# A nanobody against an HxlR-type helix-turn-helix protein

The target is an HTH hxlR-type domain-containing protein from Legionellales.

Target sequence: MSHPHYSVYNEKCPSQNVLEGISDKWSILVISLLSQKIYRFGELKREIGGISPKMLTQTLLKLERYGFVQRQSYPVLPMKVEYSLTRLGKELSAILVLLTRWTETNMDKIINAEKTFCEQRLGCHA

Starting nanobody: QVQLQESGGGLVQPGGSLRLSCAASGFTVSSSEMNWVRQAPGEGREWVSSINPGGGSTYYADSVKGRFTIARDNVKNTLYLLMDSLKSDDTAVYYCARDTTKNPADEIAKFSWGQGTQVTVSS

Here is the predicted structure of the unmutated complex.
């Protein structure tokens, strides 16, 4: 029995599409919130500053399609719809949460590097 | 056309067992969240069990946990509820329900329902 060989460096490999799909801002933020608790659509929208309902819808459908997010509902009042991570989604979230925390922790260094670069090169905007 | 048809109900003594079936047509049973719900005489509906699409994680109400098992057969396109250790307060009409909600922005779910099958547990 052999395993398929996937390479994110191969333009014909579907792993490039998956990598692209999980690397966008909205996917990272949705998965990161869902790693903390179960959410409803309106709660996710309120927590993610700047996301439109259309963008959140597209993001949730994509993450559900890839098997990272699952939705649940119950056929008794109030019949609410909830979102959570699958086991595969939880594995991915561990990586993505590290990325978001690294970003937040290193913002002063990044801002300083941007300022230094702009001081050394004309035409740069802050 | 989507249809759900329950069967397998009946009269049983306390401690007995039954297997309920929900034959599905017009969709693949593994593609939707499927539920069992019951309604006792004069009561509101009570959620009993769910099985998720695909990998099929299962969930149970506390009142039936350990006694009931939800399952599906993708070849027969049928949902089951295996009921053991039945008690008189399990007496109800049992319904099969399919989650048909399509839009993630819809915070209130929509369901297709079967007609129900009567389960009566009496000594």
């Amino acid at each position: 029995m052999s395993h398929p060989h996937y390479s994110v460096y191969n333009e014909k490999c579907p792993s490039q599409n998956v990598l692209e799909g999980i690397s966008d801002k909205w996917s990272i933020l949705v998965i990161s919130l869902l790693s903390q608790k179960i959410y409803r659509f309106g709660e996710l929208k309120r927590e993610i500053g700047g996301i439109s309902p259309k963008m959140l819808t597209q993001t949730l459908l994509k993450l559900e399609r890839y098997g990272f997010v699952q939705r649940q509902s119950y056929p008794v009042l109030p019949m609410k719809v909830e979102y959570s991570l699958t086991r595969l989604g939880k594995e991915l979230s561990a990586i993505l949460v590290l990325l978001t925390r690294w970003t937040e922790t290193n913002m002063d260094k990044i801002i300083n590097a941007e300022k230094t670069f702009c001081e050394q090169r004309l035409g740069c905007h802050a | 056309q989507v249809q759900l048809q329950e069967s397998g109900g009946g009269l049983v003594q306390p401690g007995g067992s039954l297997r309920l079936s929900c034959a599905a047509s017009g969709f693949t049973v593994s593609s939707s969240e499927m539920n069992w719900v019951r309604q006792a005489p004069g009561e509101g509906r009570e959620w009993v069990s769910s099985i998720n699409p695909g990998g099929g994680s299962t969930y149970y109400a506390d009142s039936v946990k350990g006694r009931f098992t939800i399952a599906r057969d993708n070849v027969k396109n049928t949902l089951y509820l295996l009921m053991d250790s039945l008690k008189s307060d399990d007496t109800a009409v049992y319904y099969c329900a399919r989650d048909t909600t399509k839009n993630p922005a819809d915070e209130i779910a929509k369901f297709s329902w079967g007609q129900g099958t009567q389960v009566t547990v009496s000594s």

All structures and effects here are computed predictions about the binding interface, not measurements.

## The target's Q70–Y74 strand and F41–G42 patch

The first variant is E33->Q + I108->E, with the nanobody numbered sequentially. In CDR1, E33 hydrogen-bonds to target S73, while I108 in CDR3 only grazes target P78, M79 and V81. The predicted interaction is essentially unaffected, so the starting design remains the baseline. Q33 keeps the bond and adds one to the backbone of target S73, while E108 stays peripheral.

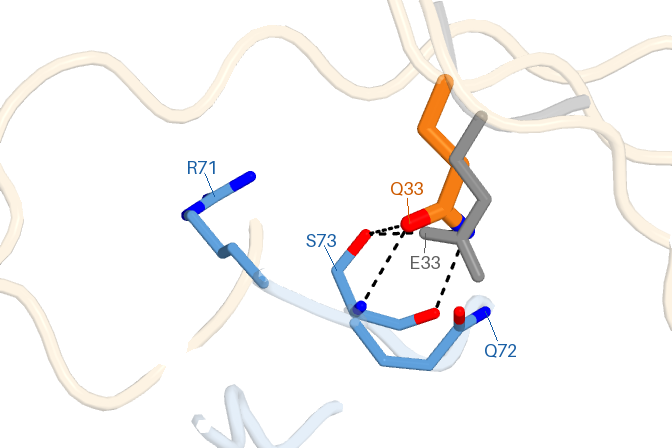
E33->Q beside target R71, Q72 and S73, with the old side chain gray, the new one orange and target residues blue. These views use one predicted model apiece and draw its polar contacts as dashes; the text follows the consensus of the predictions, so the two can differ.

Y59->L + A105->Y changes a CDR2 tyrosine resting on target Q72 and a CDR3 alanine against target F41. For predicted binding, the pair is detrimental. Both new residues keep those partners, and binder S50 gains a hydrogen bond to target Q72, so the contacts don't explain the loss.

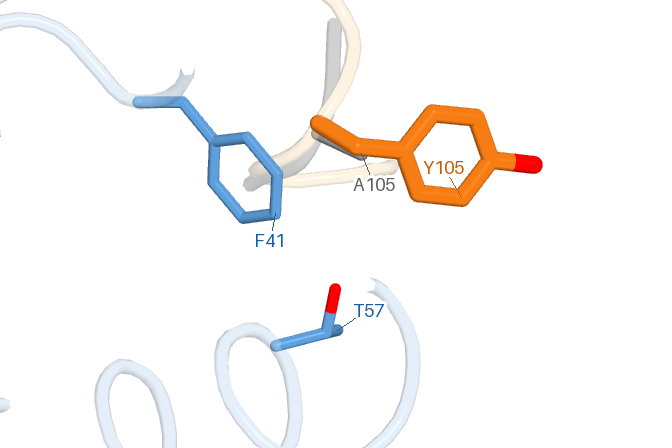
A105->Y beside target F41 and T57.

D99->W + T101->W replaces two CDR3 neighbors of target R71. D99 forms a salt bridge with it and hydrogen-bonds to target S73, while T101 lies against the arginine. This variant is one to drop, predicted to bind far worse. It has no reliable placement on the target, plausibly because the charge pair is gone and the indoles crowd the strand.

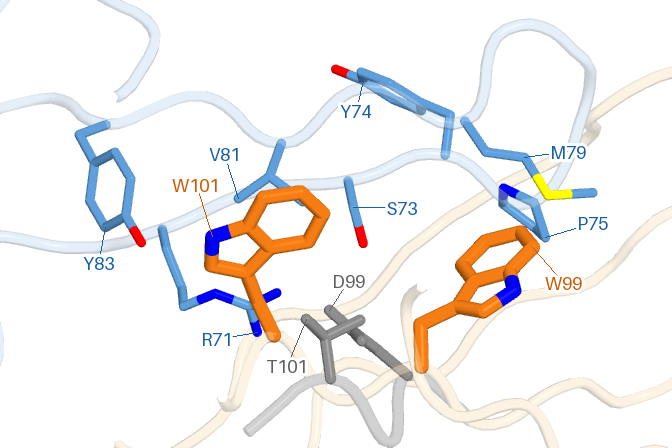
D99->W + T101->W laid onto the baseline pose, near target R71, S73 and Y83.

In D106->F + E107->Q, the aspartate only brushes target V81, whereas the glutamate hydrogen-bonds to the backbone of target G42 and pairs main chains with V81. Relative to the baseline, the variant is expected to bind far worse. Its docking is uncertain. An amide may suit the G42 backbone less well than a carboxylate, though an exposed phenylalanine could also hurt.

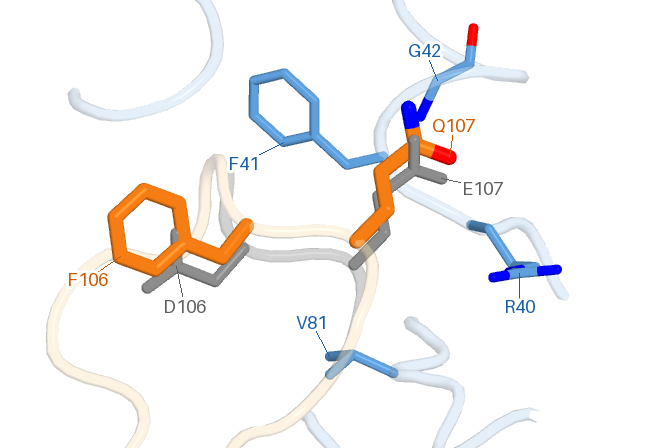
D106->F + E107->Q beside target R40, F41, G42 and V81.

Y59->N + E107->D + A109->V shortens that glutamate and the side chain on target Q72, and enlarges an alanine that touches target M79 and shares a backbone hydrogen bond with it. The modelled interaction suffers. No dependable arrangement emerges; perhaps aspartate falls short of target G42, or the branched valine disturbs the loop.

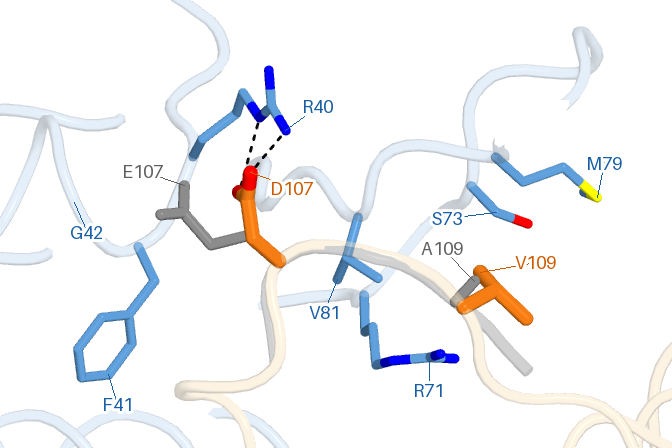
E107->D + A109->V near target G42, M79 and V81.

T101->D + F111->Y alters the threonine against target R71 and a CDR3 ring nestled among target S73, Y74, P75 and M79. For computed binding, this is severely detrimental. An acid near arginine sounds attractive, but the complex is too uncertain to interpret. Repulsion from binder D99 or the cost of burying a hydroxyl might contribute.

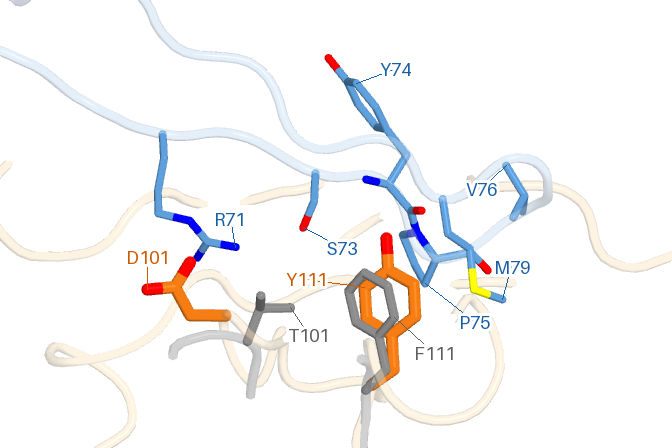
T101->D + F111->Y laid onto the baseline pose, near target R71, Y74, P75 and M79.

In N35->Y + D106->E, the CDR1 asparagine sits against target P75 and the aspartate skims target V81. The variant is dropped, with weaker predicted binding. Y35 keeps P75 and hydrogen-bonds to the side chain and backbone of target S73, while E106 remains marginal. However, binder W47 loses target Y74 and binder A97 loses P75. The first variant loses those too without penalty, so they are an incomplete explanation.

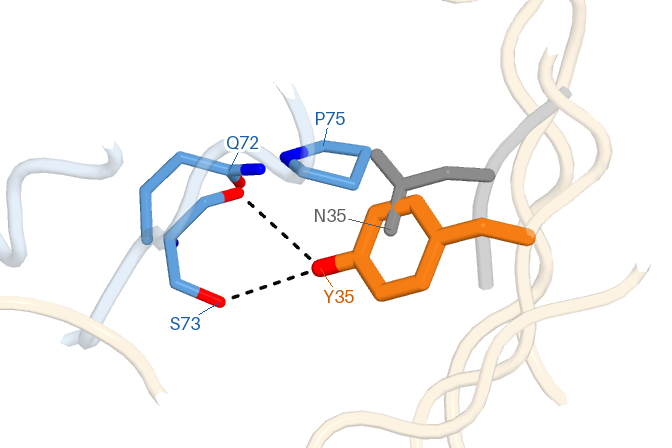
N35->Y beside target Q72, S73 and P75.

## The CDR3 loop and its neighbors

E33->Q + T100->V + K102->P combines the CDR1 partner of target S73 with two CDR3 positions that make no lasting target contact. Relative to the baseline, it is predicted to bind better, and it becomes the new baseline.

Q33 again reaches the backbone of target S73, and binder T101 now hydrogen-bonds to target R71, although binder A97, P104 and A109 each lose some packing. V100 and P102 stay off the target. They may help by stiffening the loop, since Q33 brings no gain when paired with E108, but no mutation is isolated here.

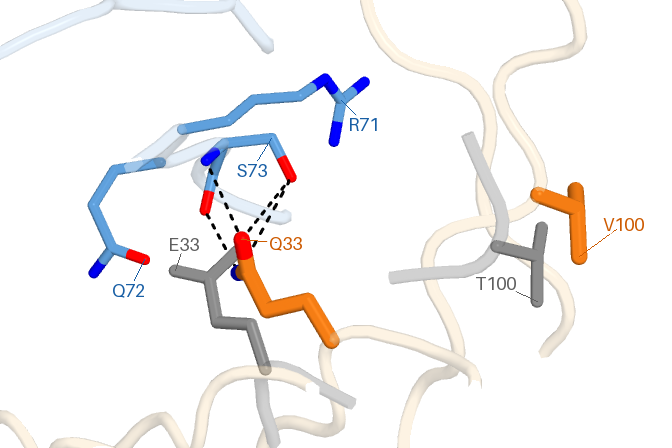
E33->Q + T100->V with target R71, Q72 and S73.

In E107->W + A109->T, the glutamate leans on target R40 and bonds to the backbones of target G42 and V81, while the alanine pairs main chains with target M79. The predicted interaction suffers badly. The nanobody finds no convincing position, possibly because tryptophan cannot accept a hydrogen bond as the carboxylate does.

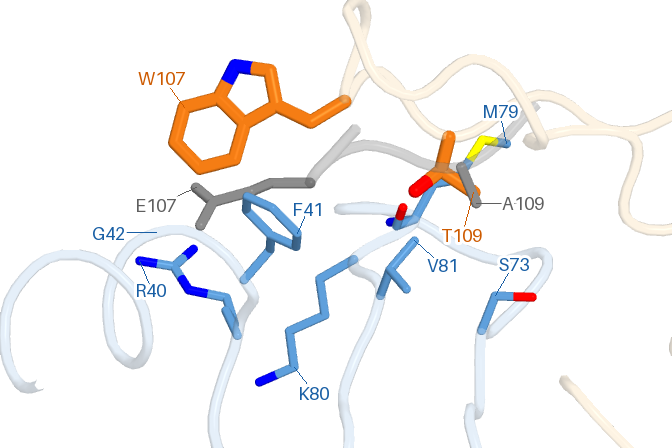
E107->W + A109->T laid onto the baseline pose, near target R40, G42, M79 and V81.

T101->Y + D106->Y replaces the threonine bonded to target R71 and the aspartate at the fringe of target V81. For modelled binding, the change is detrimental. Y101 merely rests against the arginine and Y106 finds no new partner, so the added bulk seems to buy nothing.

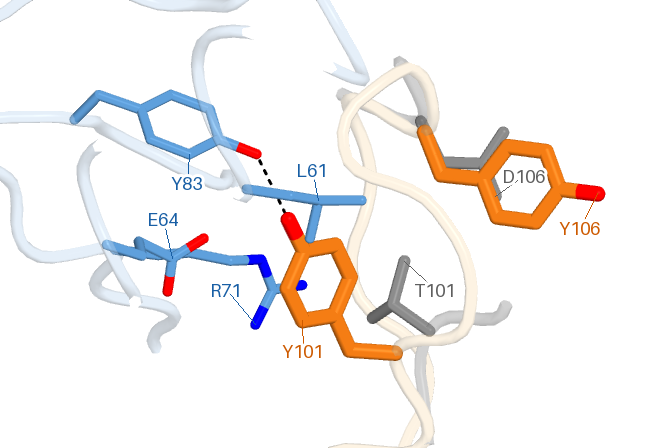
T101->Y + D106->Y with target L61, E64, R71 and Y83.

## CDR2 and the target's Q70 edge

In S57->F + A105->G, the CDR2 serine scarcely reaches target Q70, and the alanine contacts target F41. This one is a keeper, predicted to bind better, and both mutations carry forward. F57 lies against target T86 and binder Y59 picks up target Q70, while G105 largely withdraws from F41 and binder T101 loses its bond to target R71. Broader CDR2 packing, a more accommodating CDR3 turn, or both could be responsible.

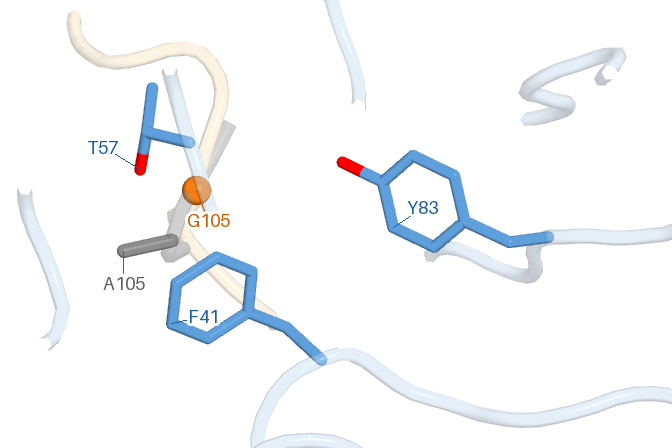
A105->G beside target F41, T57 and Y83.

Y59->I + A109->P removes a tyrosine that hydrogen-bonds to target Q70 and covers Q70 and Q72, along with the alanine backbone-bonded to target M79. Relative to the baseline, it is expected to bind better, and it takes over as baseline.

Proline has no amide hydrogen, and the backbone bond disappears, as does the one between binder E107 and target V81. In exchange, its ring fits against target S73, M79, K80 and V81. I59 makes little contact, but binder F57 reaches target Q70, binder V37 meets target V76, and the backbone of binder P104 bonds to target R71. Snug packing and a stiffer loop may outweigh the lost bonds.

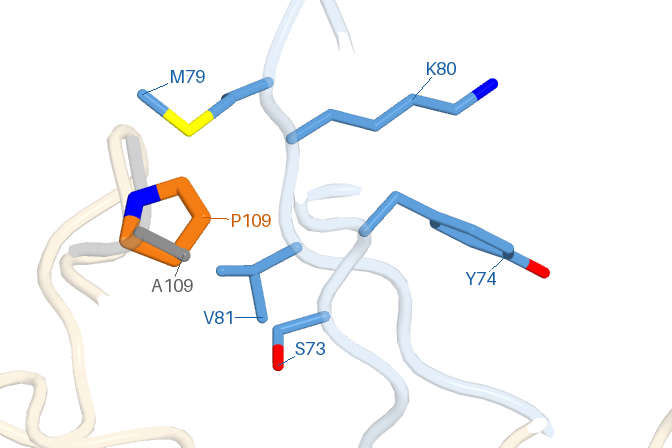
A109->P among target S73, Y74, M79, K80 and V81.

## The target's P75 loop and L61 helix

G105->D + F111->V changes the glycine hovering near target F41 and the ring set among target S73, Y74, P75 and M79. The computed interaction suffers. D105 touches F41, but V111 retains only P75, which binder V37 no longer reaches. Valine probably leaves this patch underfilled, despite contacts regained elsewhere in CDR3.

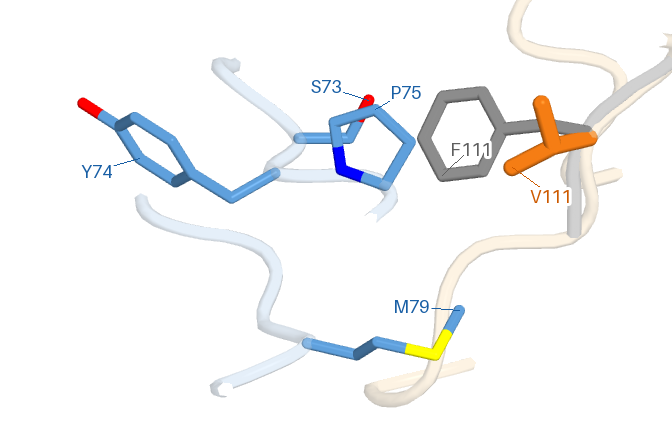
F111->V beside target S73, Y74, P75 and M79.

In Q33->T + F57->Y + P104->W, the glutamine engages target Q72 and S73, and the phenylalanine covers target Q70. The proline touches target L61, with its backbone bonded to target R71 and Y83. For predicted binding, the combination is strongly detrimental. W104 keeps those bonds, spreads across the helix and hydrogen-bonds to target E64, and Y57 bonds to Q70, but T33 loses hold of the target. Releasing the strand or giving up proline's rigidity may cost more than the new contacts return.

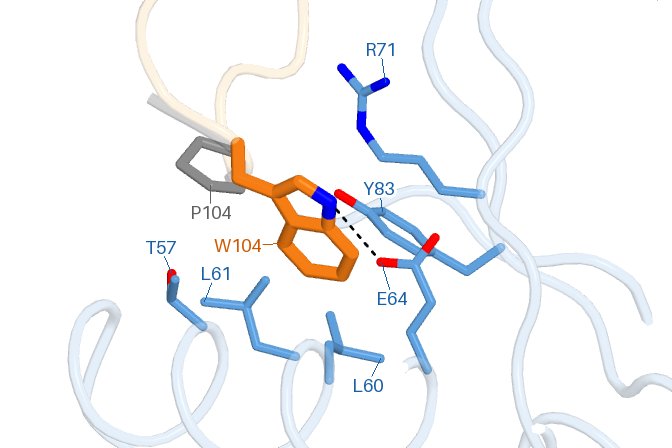
P104->W among target T57, L60, L61, E64, R71 and Y83.

P104->Y + E107->A + F111->Y changes that same proline on target L61, the glutamate bonded to target G42, and the ring beside target P75. The variant is discarded, as it is modelled to bind worse. Y111 adds hydrogen bonds to target S73 and the Y74 backbone. Y104 touches target L61 and R71 but loses its backbone bonds, and A107 disengages, so weaker anchoring of CDR3 is a likely cause.

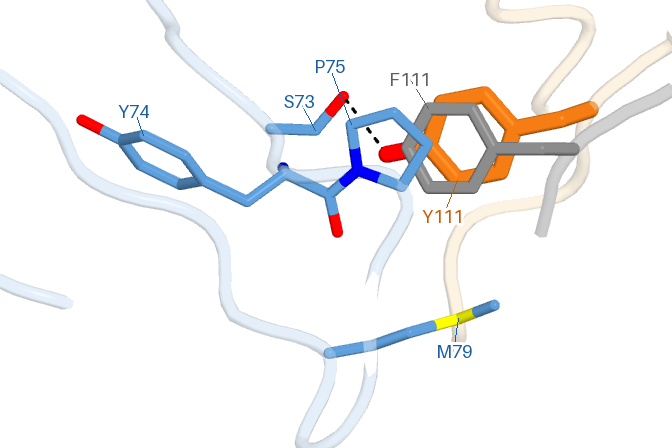
F111->Y beside target S73, Y74, P75 and M79.

F57->H + D99->W + E107->L replaces the ring on target Q70, the aspartate holding target R71 and S73, and the glutamate at target G42. Relative to the baseline, it is predicted to bind far worse. No trustworthy binding mode appears, which is consistent with removing both acidic anchors together.

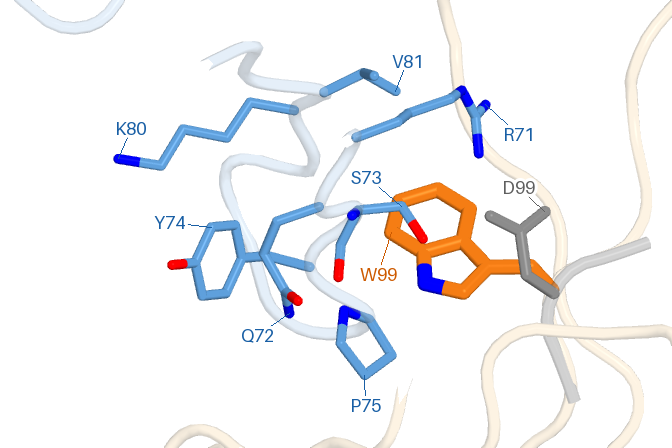
D99->W laid onto the baseline pose, near target R71, Q72, S73 and V81.

## The whole interface

The best design carries E33->Q + S57->F + Y59->I + T100->V + K102->P + A105->G + A109->P. It is predicted to bind far better than the start, and its interface is modelled with confidence.

Final nanobody: QVQLQESGGGLVQPGGSLRLSCAASGFTVSSSQMNWVRQAPGEGREWVSSINPGGGFTIYADSVKGRFTIARDNVKNTLYLLMDSLKSDDTAVYYCARDVTPNPGDEIPKFSWGQGTQVTVSS

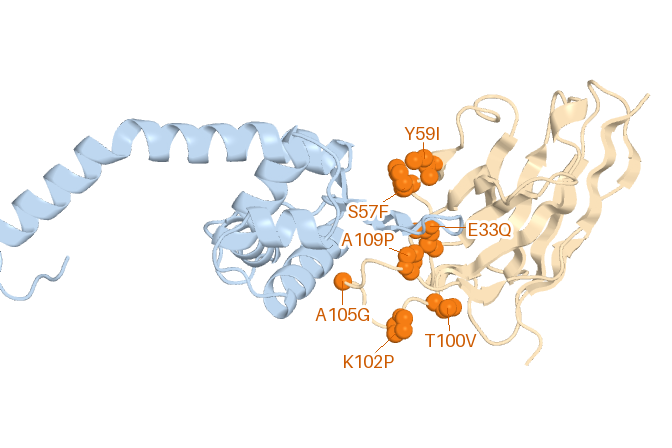
The final complex, with the target pale blue, the binder pale orange and side chains that differ from the start as orange spheres.

The predictions favor polar partners along the target's strand: binder D99 for target R71 and S73, binder Q33 for S73, and binder S50 for target Q72. Around target P75 they favor a largely hydrophobic cradle of binder N35, V37, W47, F111 and W113, with binder F57 covering target Q70 farther along. In CDR3, they favor P104 against target L61, E107 reaching the backbone of target G42, and P109 against target M79–V81. Binder V100, P102 and G105 may help shape that loop.

The predictions disfavor replacing binder D99, P104, E107 or F111, and every variant that adds an aromatic ring to CDR3 fares worse. Because the mutations come in groups, these preferences are inferences. Still, this target appears to reward a compact, well-shaped loop with its acidic anchors intact more than extra bulk or extra hydrogen bonds.